User: The target is a regulatory LuxR family protein from Bacillaceae, and the binder is an 84-residue minibinder.

Target sequence: MTVTATKFNKHQIYGILKNYHWMVKEIQRIDHYLSETDFRGAAQYGIEATLPKAQGVVGKALENEVIRRVNKSKRLQKYIEEVNFINERIPSITDEKEKVVLDCLLDGMSLTGISKHMGISRMQITTIRDDVVDKLARD

Starting binder: NTYKLIIALLKVLFVFNPRSARRIYESTRRNLRAARRRLRELEERGDEDDEEEIKRLRELIEALEEIIKNYEEIERRRRRRRRQ

Predicted structure:
Amino acid sequence: MTVTATKFNKHQIYGILKNYHWMVKEIQRIDHYLSETDFRGAAQYGIEATLPKAQGVVGKALENEVIRRVNKSKRLQKYIEEVNFINERIPSITDEKEKVVLDCLLDGMSLTGISKHMGISRMQITTIRDDVVDKLARD
Amino acid sequence: NTYKLIIALLKVLFVFNPRSARRIYESTRRNLRAARRRLRELEERGDEDDEEEIKRLRELIEALEEIIKNYEEIERRRRRRRRQ
Repeated sequence: MTVTATKFNKHQIYGILKNYHWMVKEIQRIDHYLSETDFRGAAQYGIEATLPKAQGVVGKALENEVIRRVNKSKRLQKYIEEVNFINERIPSITDEKEKVVLDCLLDGMSLTGISKHMGISRMQITTIRDDVVDKLARD
Repeated sequence: NTYKLIIALLKVLFVFNPRSARRIYESTRRNLRAARRRLRELEERGDEDDEEEIKRLRELIEALEEIIKNYEEIERRRRRRRRQ
């Protein structure tokens, strides 16, 4: 069975859009840290790739590193769920202006910055964002 | 349940750091092969003292298979979208 995305209400979605850019950065930072740790442990685990039985821990190294970091931080788990929620629903946004506004929000741009970028009023950007949020809140 | 978090993380990494997602996927495949080999050895021995380890190995294998299945499905859907 595949992983099911968590549903969020409109208030939560506004927050997710505001925070998306840095949540991705934080996930990437943790991933980099785990990869660096895994690199040092990979020298230790090189034997395991061929002969796991001496340690009885096939898959435990991978599971332990990822799970330990994720389980220690409910914050990180929340970020992963929220980013996946958005990523899975991006294809449902088909209106061209909405796609551009969404892309800008996900890049961490302010509404003022988006207004300057697109050459349309901040009020209109807000309206487009609200329409996007309405669509993301639907299935 | 523990492996659901790994699947969710792989979904994010597939988008933002596909090399890392690929490395985790390849490691998962290696671990699956090793776990299947170990399970076969224990089942062939038929030692009742090994039944708890056999149970844990079967659960691990199912979780690793689930991770691999989800990764490959994500990769397949990405290729289909690129053609459209």

What is the site like?

Expert: It is a helical surface where the target's nonpolar I27, V70, I80 and V83 lie among polar and charged residues. Everything said here about binding rests on computed structures and outcomes, with nothing measured.

User: Each trial edits the baseline, the best binder so far. The first makes I to S at position 7 and A to R at position 34. I7 has no stable contact, and A34 grazes target V58. What happens?

Expert: Predicted affinity is about the same. S7 in helix 1 stays unengaged and R34 in helix 2 only brushes target I47, so both seem peripheral. Neither edit is kept.

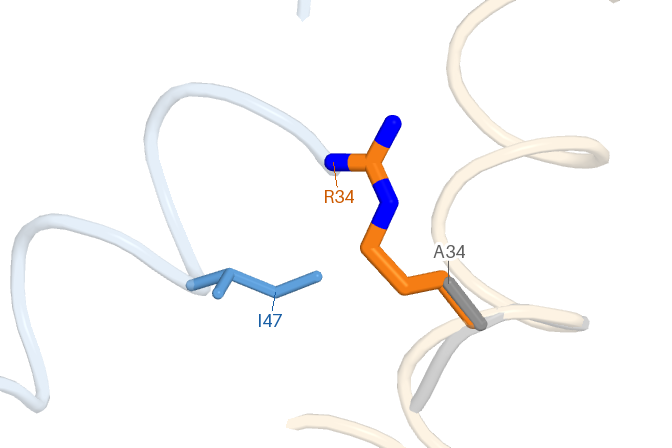
A to R at position 34, with the old binder overlaid on the new pose, the old side chain gray, the new orange and target I47 blue. The close-ups each come from a single predicted structure, whose polar contacts are dashed; the discussion ignores those that don't recur across predictions.

User: What about L to T at position 5 and L to Y at position 13? These helix 1 leucines rest on target Q77 and D31, respectively.

Expert: The calculation has no clear preference, so the baseline stays. In a shifted pose, T5 meets target V70 and hydrogen-bonds to N71, while Y13 and binder S20 lose target D31. Gains and losses may cancel.

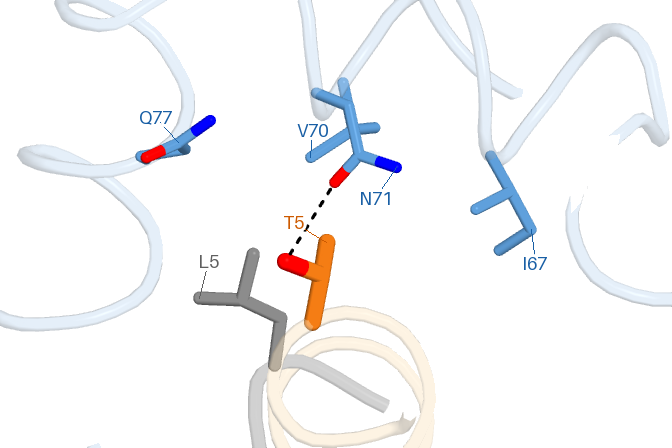
L to T at position 5, with target I67, V70, N71 and Q77.

User: And L to Y at position 13 again, with Y to N at position 3, where Y3 has no lasting contact?

Expert: Predicted affinity is lower, and both edits are dropped. No reliable pose emerges, so contacts cannot explain why.

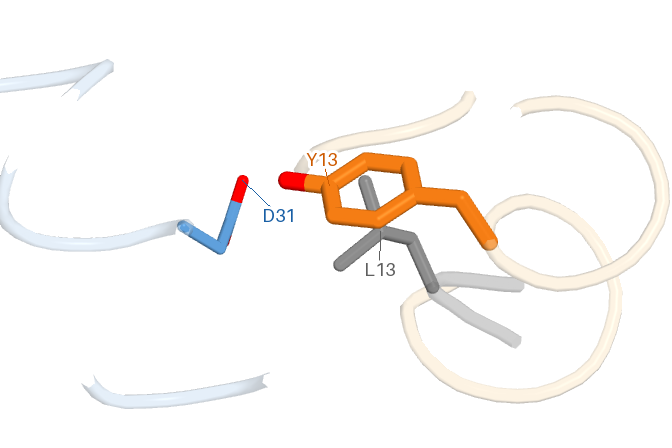
L to Y at position 13, overlaid on the earlier pose, with target D31.

User: Next come T to K at position 2 and N to D at position 31. Loop residue T2 lies against target E63 and I67, and N31 in helix 2 skims target V58 and L62.

Expert: Predicted affinity hardly moves, and the baseline stands. K2 forms a salt bridge with target E63, and binder D31 rests on target V58. The charge pair may merely replace the lost packing.

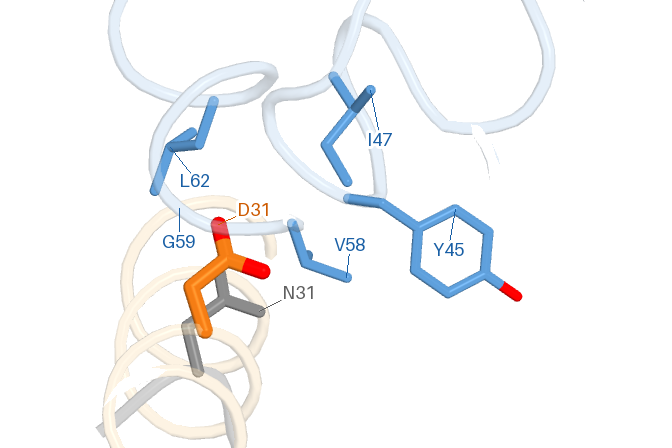
N to D at position 31, with target Y45, I47, V58, G59 and L62.

User: What of T to Y at position 2 and A to M at position 34, starting from those same contacts?

Expert: The calculation rates this about level, so neither is kept. Y2 only grazes target I67 and M34 finds no partner, suggesting the added bulk goes unused.

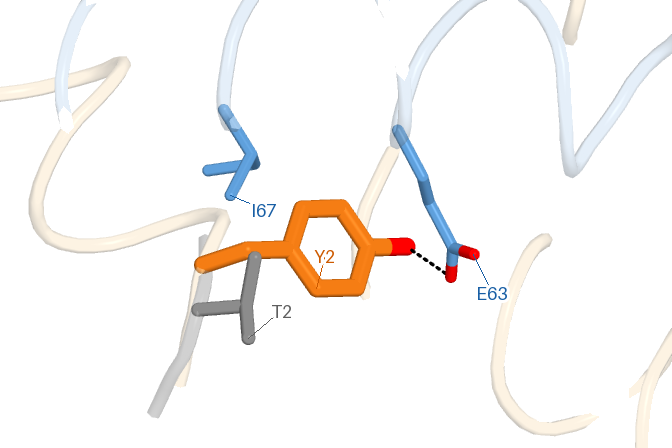
T to Y at position 2, with target E63 and I67.

User: Now L to M at position 9 and F to N at position 16, in helix 1. L9 touches target I80. F16 covers target Y20, V24 and Q28, with a backbone hydrogen bond to Q28.

Expert: Predicted affinity is far higher, and this becomes the baseline. The pose shifts, and M9 spans target I30, D31 and I80. N16 hydrogen-bonds to target Y20 and N87 while retaining V24 and the backbone bond. Binder L5, I6 and L13 gain packing, although N17 loses its bond to target D31. Flexible methionine probably fits this surface, and the amide suits its polar neighbors, but neither edit can be credited alone.

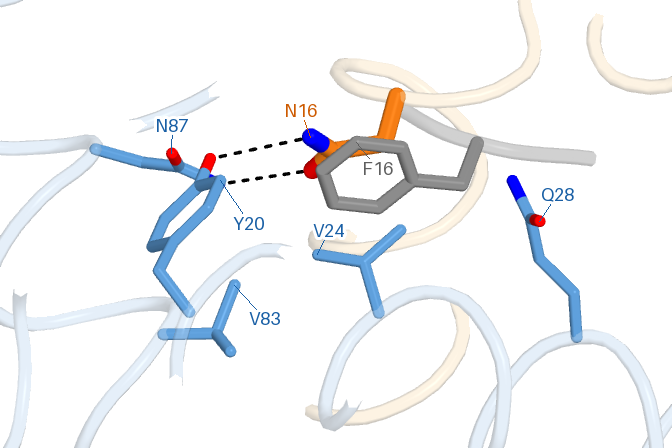
F to N at position 16, with target Y20, V24, Q28, V83 and N87.

User: How do M to Q at position 9 and N to Y at position 31 fare? M9 has the contacts just described, and N31 now has no steady partner.

Expert: The calculation disfavors them, and they are dropped. Q9 meets target I27, D31 and I80, and Y31 meets target F39, A42, I47 and V58, but the binder moves and its L5 leaves I80. A polar amide may suit the isoleucines less than methionine does.

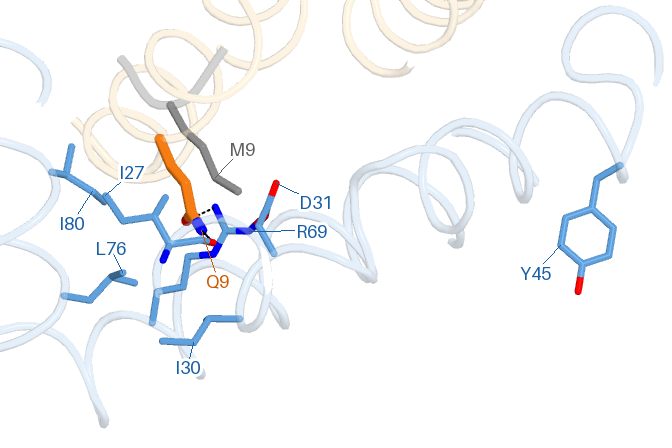
M to Q at position 9, with target I27, I30, D31 and I80 among the residues drawn.

User: Then A to L at position 8 and L to I at position 60? The A8 backbone hydrogen-bonds to target N84, and L60 in helix 3 brushes target I47.

Expert: Predicted affinity is far lower, so the baseline holds. L8 keeps the bond and I60 grazes target Y45, while the pose shifts and binder L13 loses target Q28. These modest changes do not readily explain the drop.

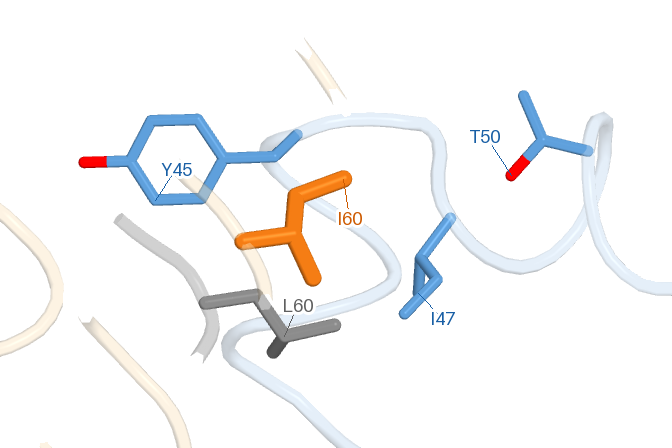
L to I at position 60, with target Y45, I47 and T50.

User: What about N to M at position 31 and L to F at position 60, replacing the unengaged asparagine and that same leucine?

Expert: This pair is disfavored by the calculation and discarded. M31 reaches target A42 and F60 reaches target L51, but binder L5 and I6 lose target I80 and V70, respectively. The new contacts may draw helix 1 out of place.

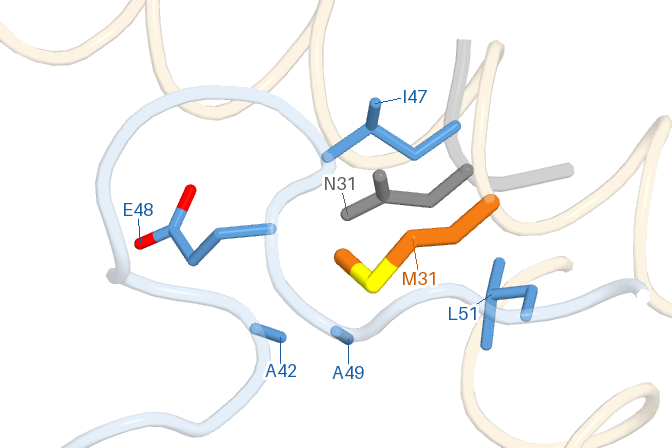
N to M at position 31, with target A42, I47, E48, A49 and L51.

User: Next are M to E at position 9 and R to I at position 38. M9 spans target I30, D31 and I80, and R38 in helix 2 leans on target P52.

Expert: Predicted affinity is lower, and neither stays. E9 retains target I80 but sits near negatively charged D31, I38 is unengaged, and binder L5 and I6 lose packing. Charge repulsion plausibly contributes.

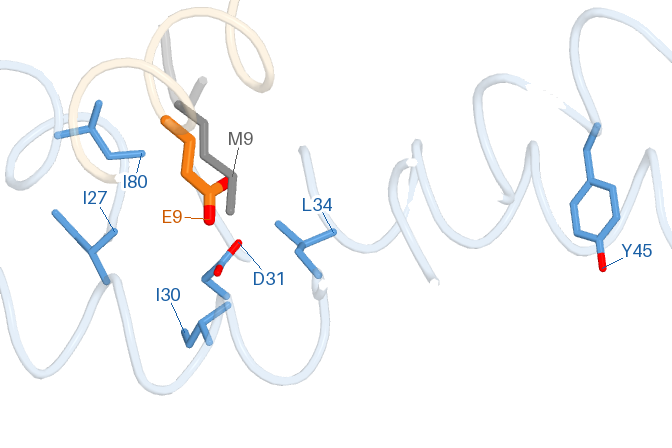
M to E at position 9, with target I27, I30, D31, L34, Y45 and I80.

User: And N to L at position 31 with E to H at position 53, in helix 3? Neither old residue steadily touches the target.

Expert: The calculation strongly disfavors this, leaving the baseline unchanged. L31 rests on target A43, H53 skims target L51 and P52, and binder L13 loses target Q28. The pose shift may matter, but the cause is unclear.

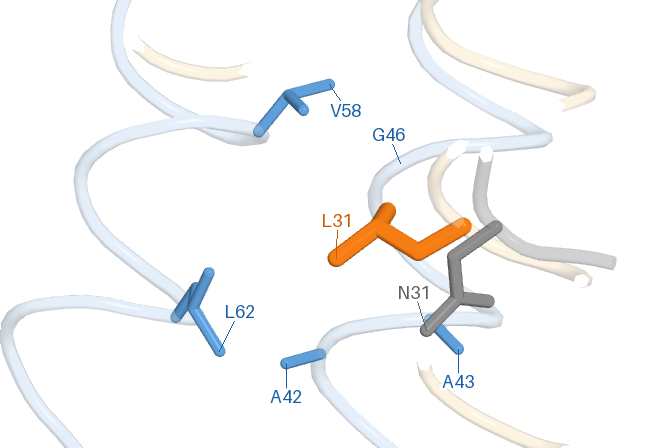
N to L at position 31, with the old binder overlaid on the new pose and target A42, A43, G46, V58 and L62.

User: What about I to V at position 6 and S to R at position 20? I6 sits against target V70, and S20 in helix 2 currently has no partner.

Expert: The pair is favored by the calculation and becomes the baseline. V6 retains target V70 and R20 forms a salt bridge with target D31, although binder L13 leaves target Q28 as the pose shifts. Long, positive arginine reaching the acid is a likely reason, though the edits are not separated.

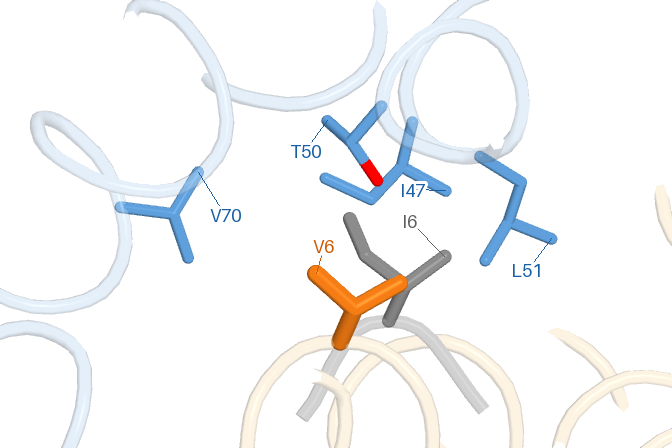
I to V at position 6, with target I47, T50, L51 and V70.

User: Now K to E at position 55 and N to Y at position 70, both helix 3 positions without stable contacts.

Expert: Predicted affinity is much lower, and both are dropped. Neither new residue engages, yet binder Y3 loses target I67, L5 loses target I80, and K11 loses its salt bridge to target E88. The effect appears indirect.

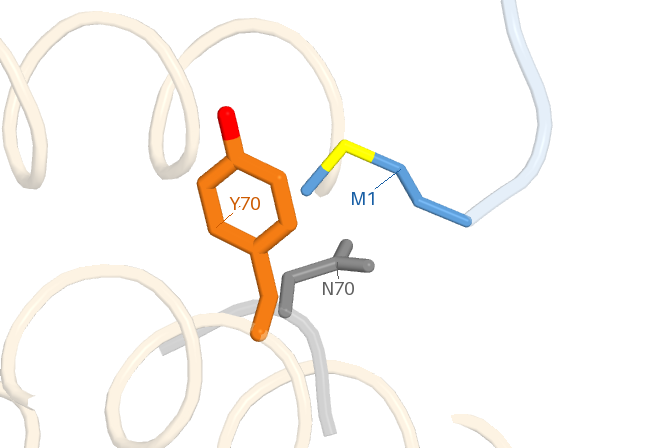
N to Y at position 70, with target M1.

User: What if N to Y at position 70 comes with L to Y at position 64, another unengaged helix 3 position?

Expert: It is strongly disfavored by the calculation, so the baseline remains. Y64 brushes target P52 and K53, Y70 stays free, and the shifted binder loses the same I80 and E88 contacts. Suspicion falls on the shared Y70, which is never tried alone.

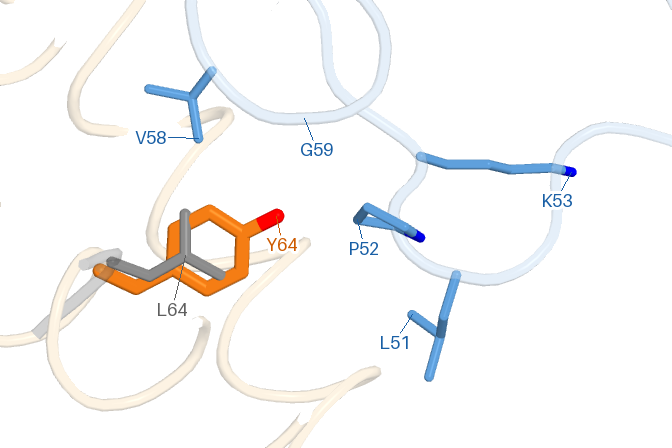
L to Y at position 64, with target L51, P52, K53, V58 and G59.

User: How about A to Q at position 8 and K to R at position 69? A8 has its backbone bond to target N84, and K69 in helix 3 has no partner.

Expert: Predicted affinity is essentially unchanged, and neither is kept. Q8 adds a side-chain hydrogen bond to target N84, while R69 stays free. The bond may only repay the cost of displacing water.

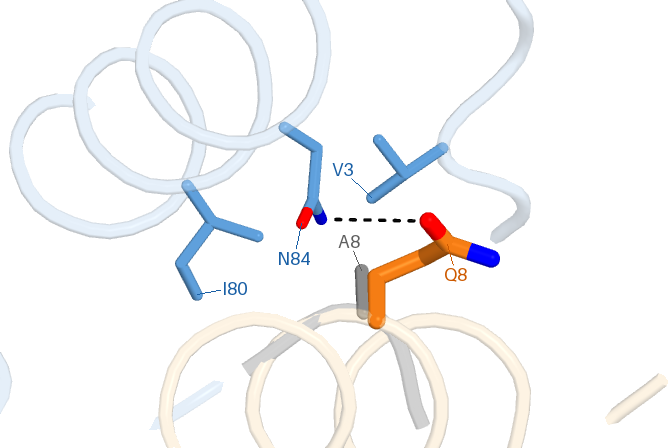
A to Q at position 8, with target V3, I80 and N84.

User: And T to P at position 2 with L to Y at position 64? T2 now grazes target I67 and N71, and L64 is unengaged.

Expert: The calculation finds little difference, so the baseline stays. P2 keeps those light contacts and Y64 skims target P52. Y64 thus seems tolerable, which adds to the suspicion of Y70.

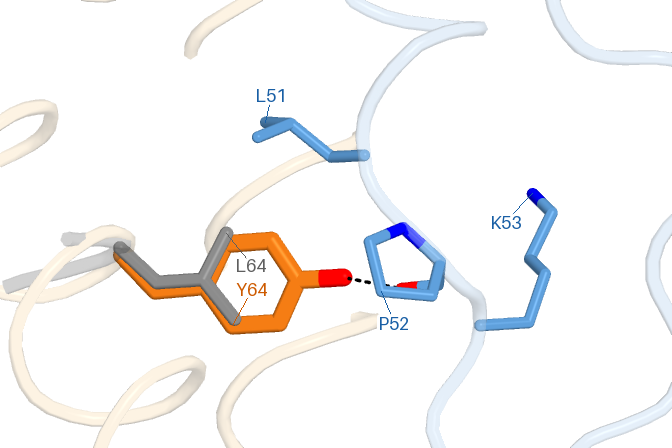
L to Y at position 64, with target L51, P52 and K53.

User: Which design is best overall?

Expert: The one carrying V6, M9, N16 and R20. Its modelled interface is confident, and its predicted affinity is far higher than the starting binder's.

Final binder: NTYKLVIAMLKVLFVNNPRRARRIYESTRRNLRAARRRLRELEERGDEDDEEEIKRLRELIEALEEIIKNYEEIERRRRRRRRQ

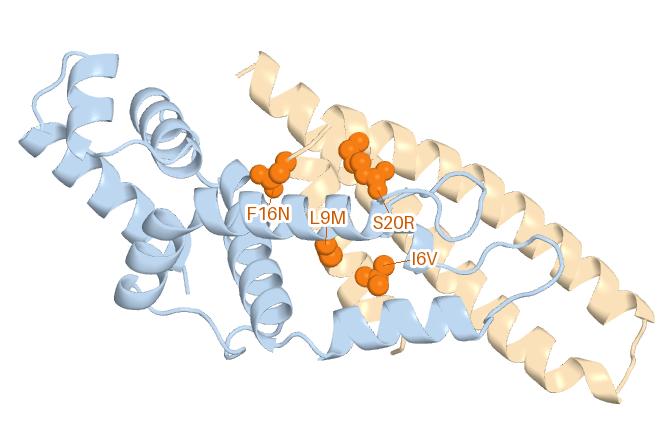
The final complex, with the target pale blue, the binder pale orange and side chains differing from the start as orange spheres.

User: What does this target want from a binder?

Expert: The predictions favor an interface carried by helix 1. Its largely nonpolar face puts Y3 on target I67, L5 and V6 on target V70, and M9 and V12 on target I27 and I80, with L13 and V15 packing alongside. Polar partners surround it: a small amide at position 16 for target Y20 and N87, the position 8 backbone for target N84, and positive side chains at 11 and 20 for target E88 and D31, respectively.

Because the edits come in pairs, the warnings are tentative. The predictions favor avoiding glutamine or glutamate at position 9, tyrosine at 70, and larger hydrophobic residues at 31 or 60 that gain outlying contacts while helix 1 loses its own.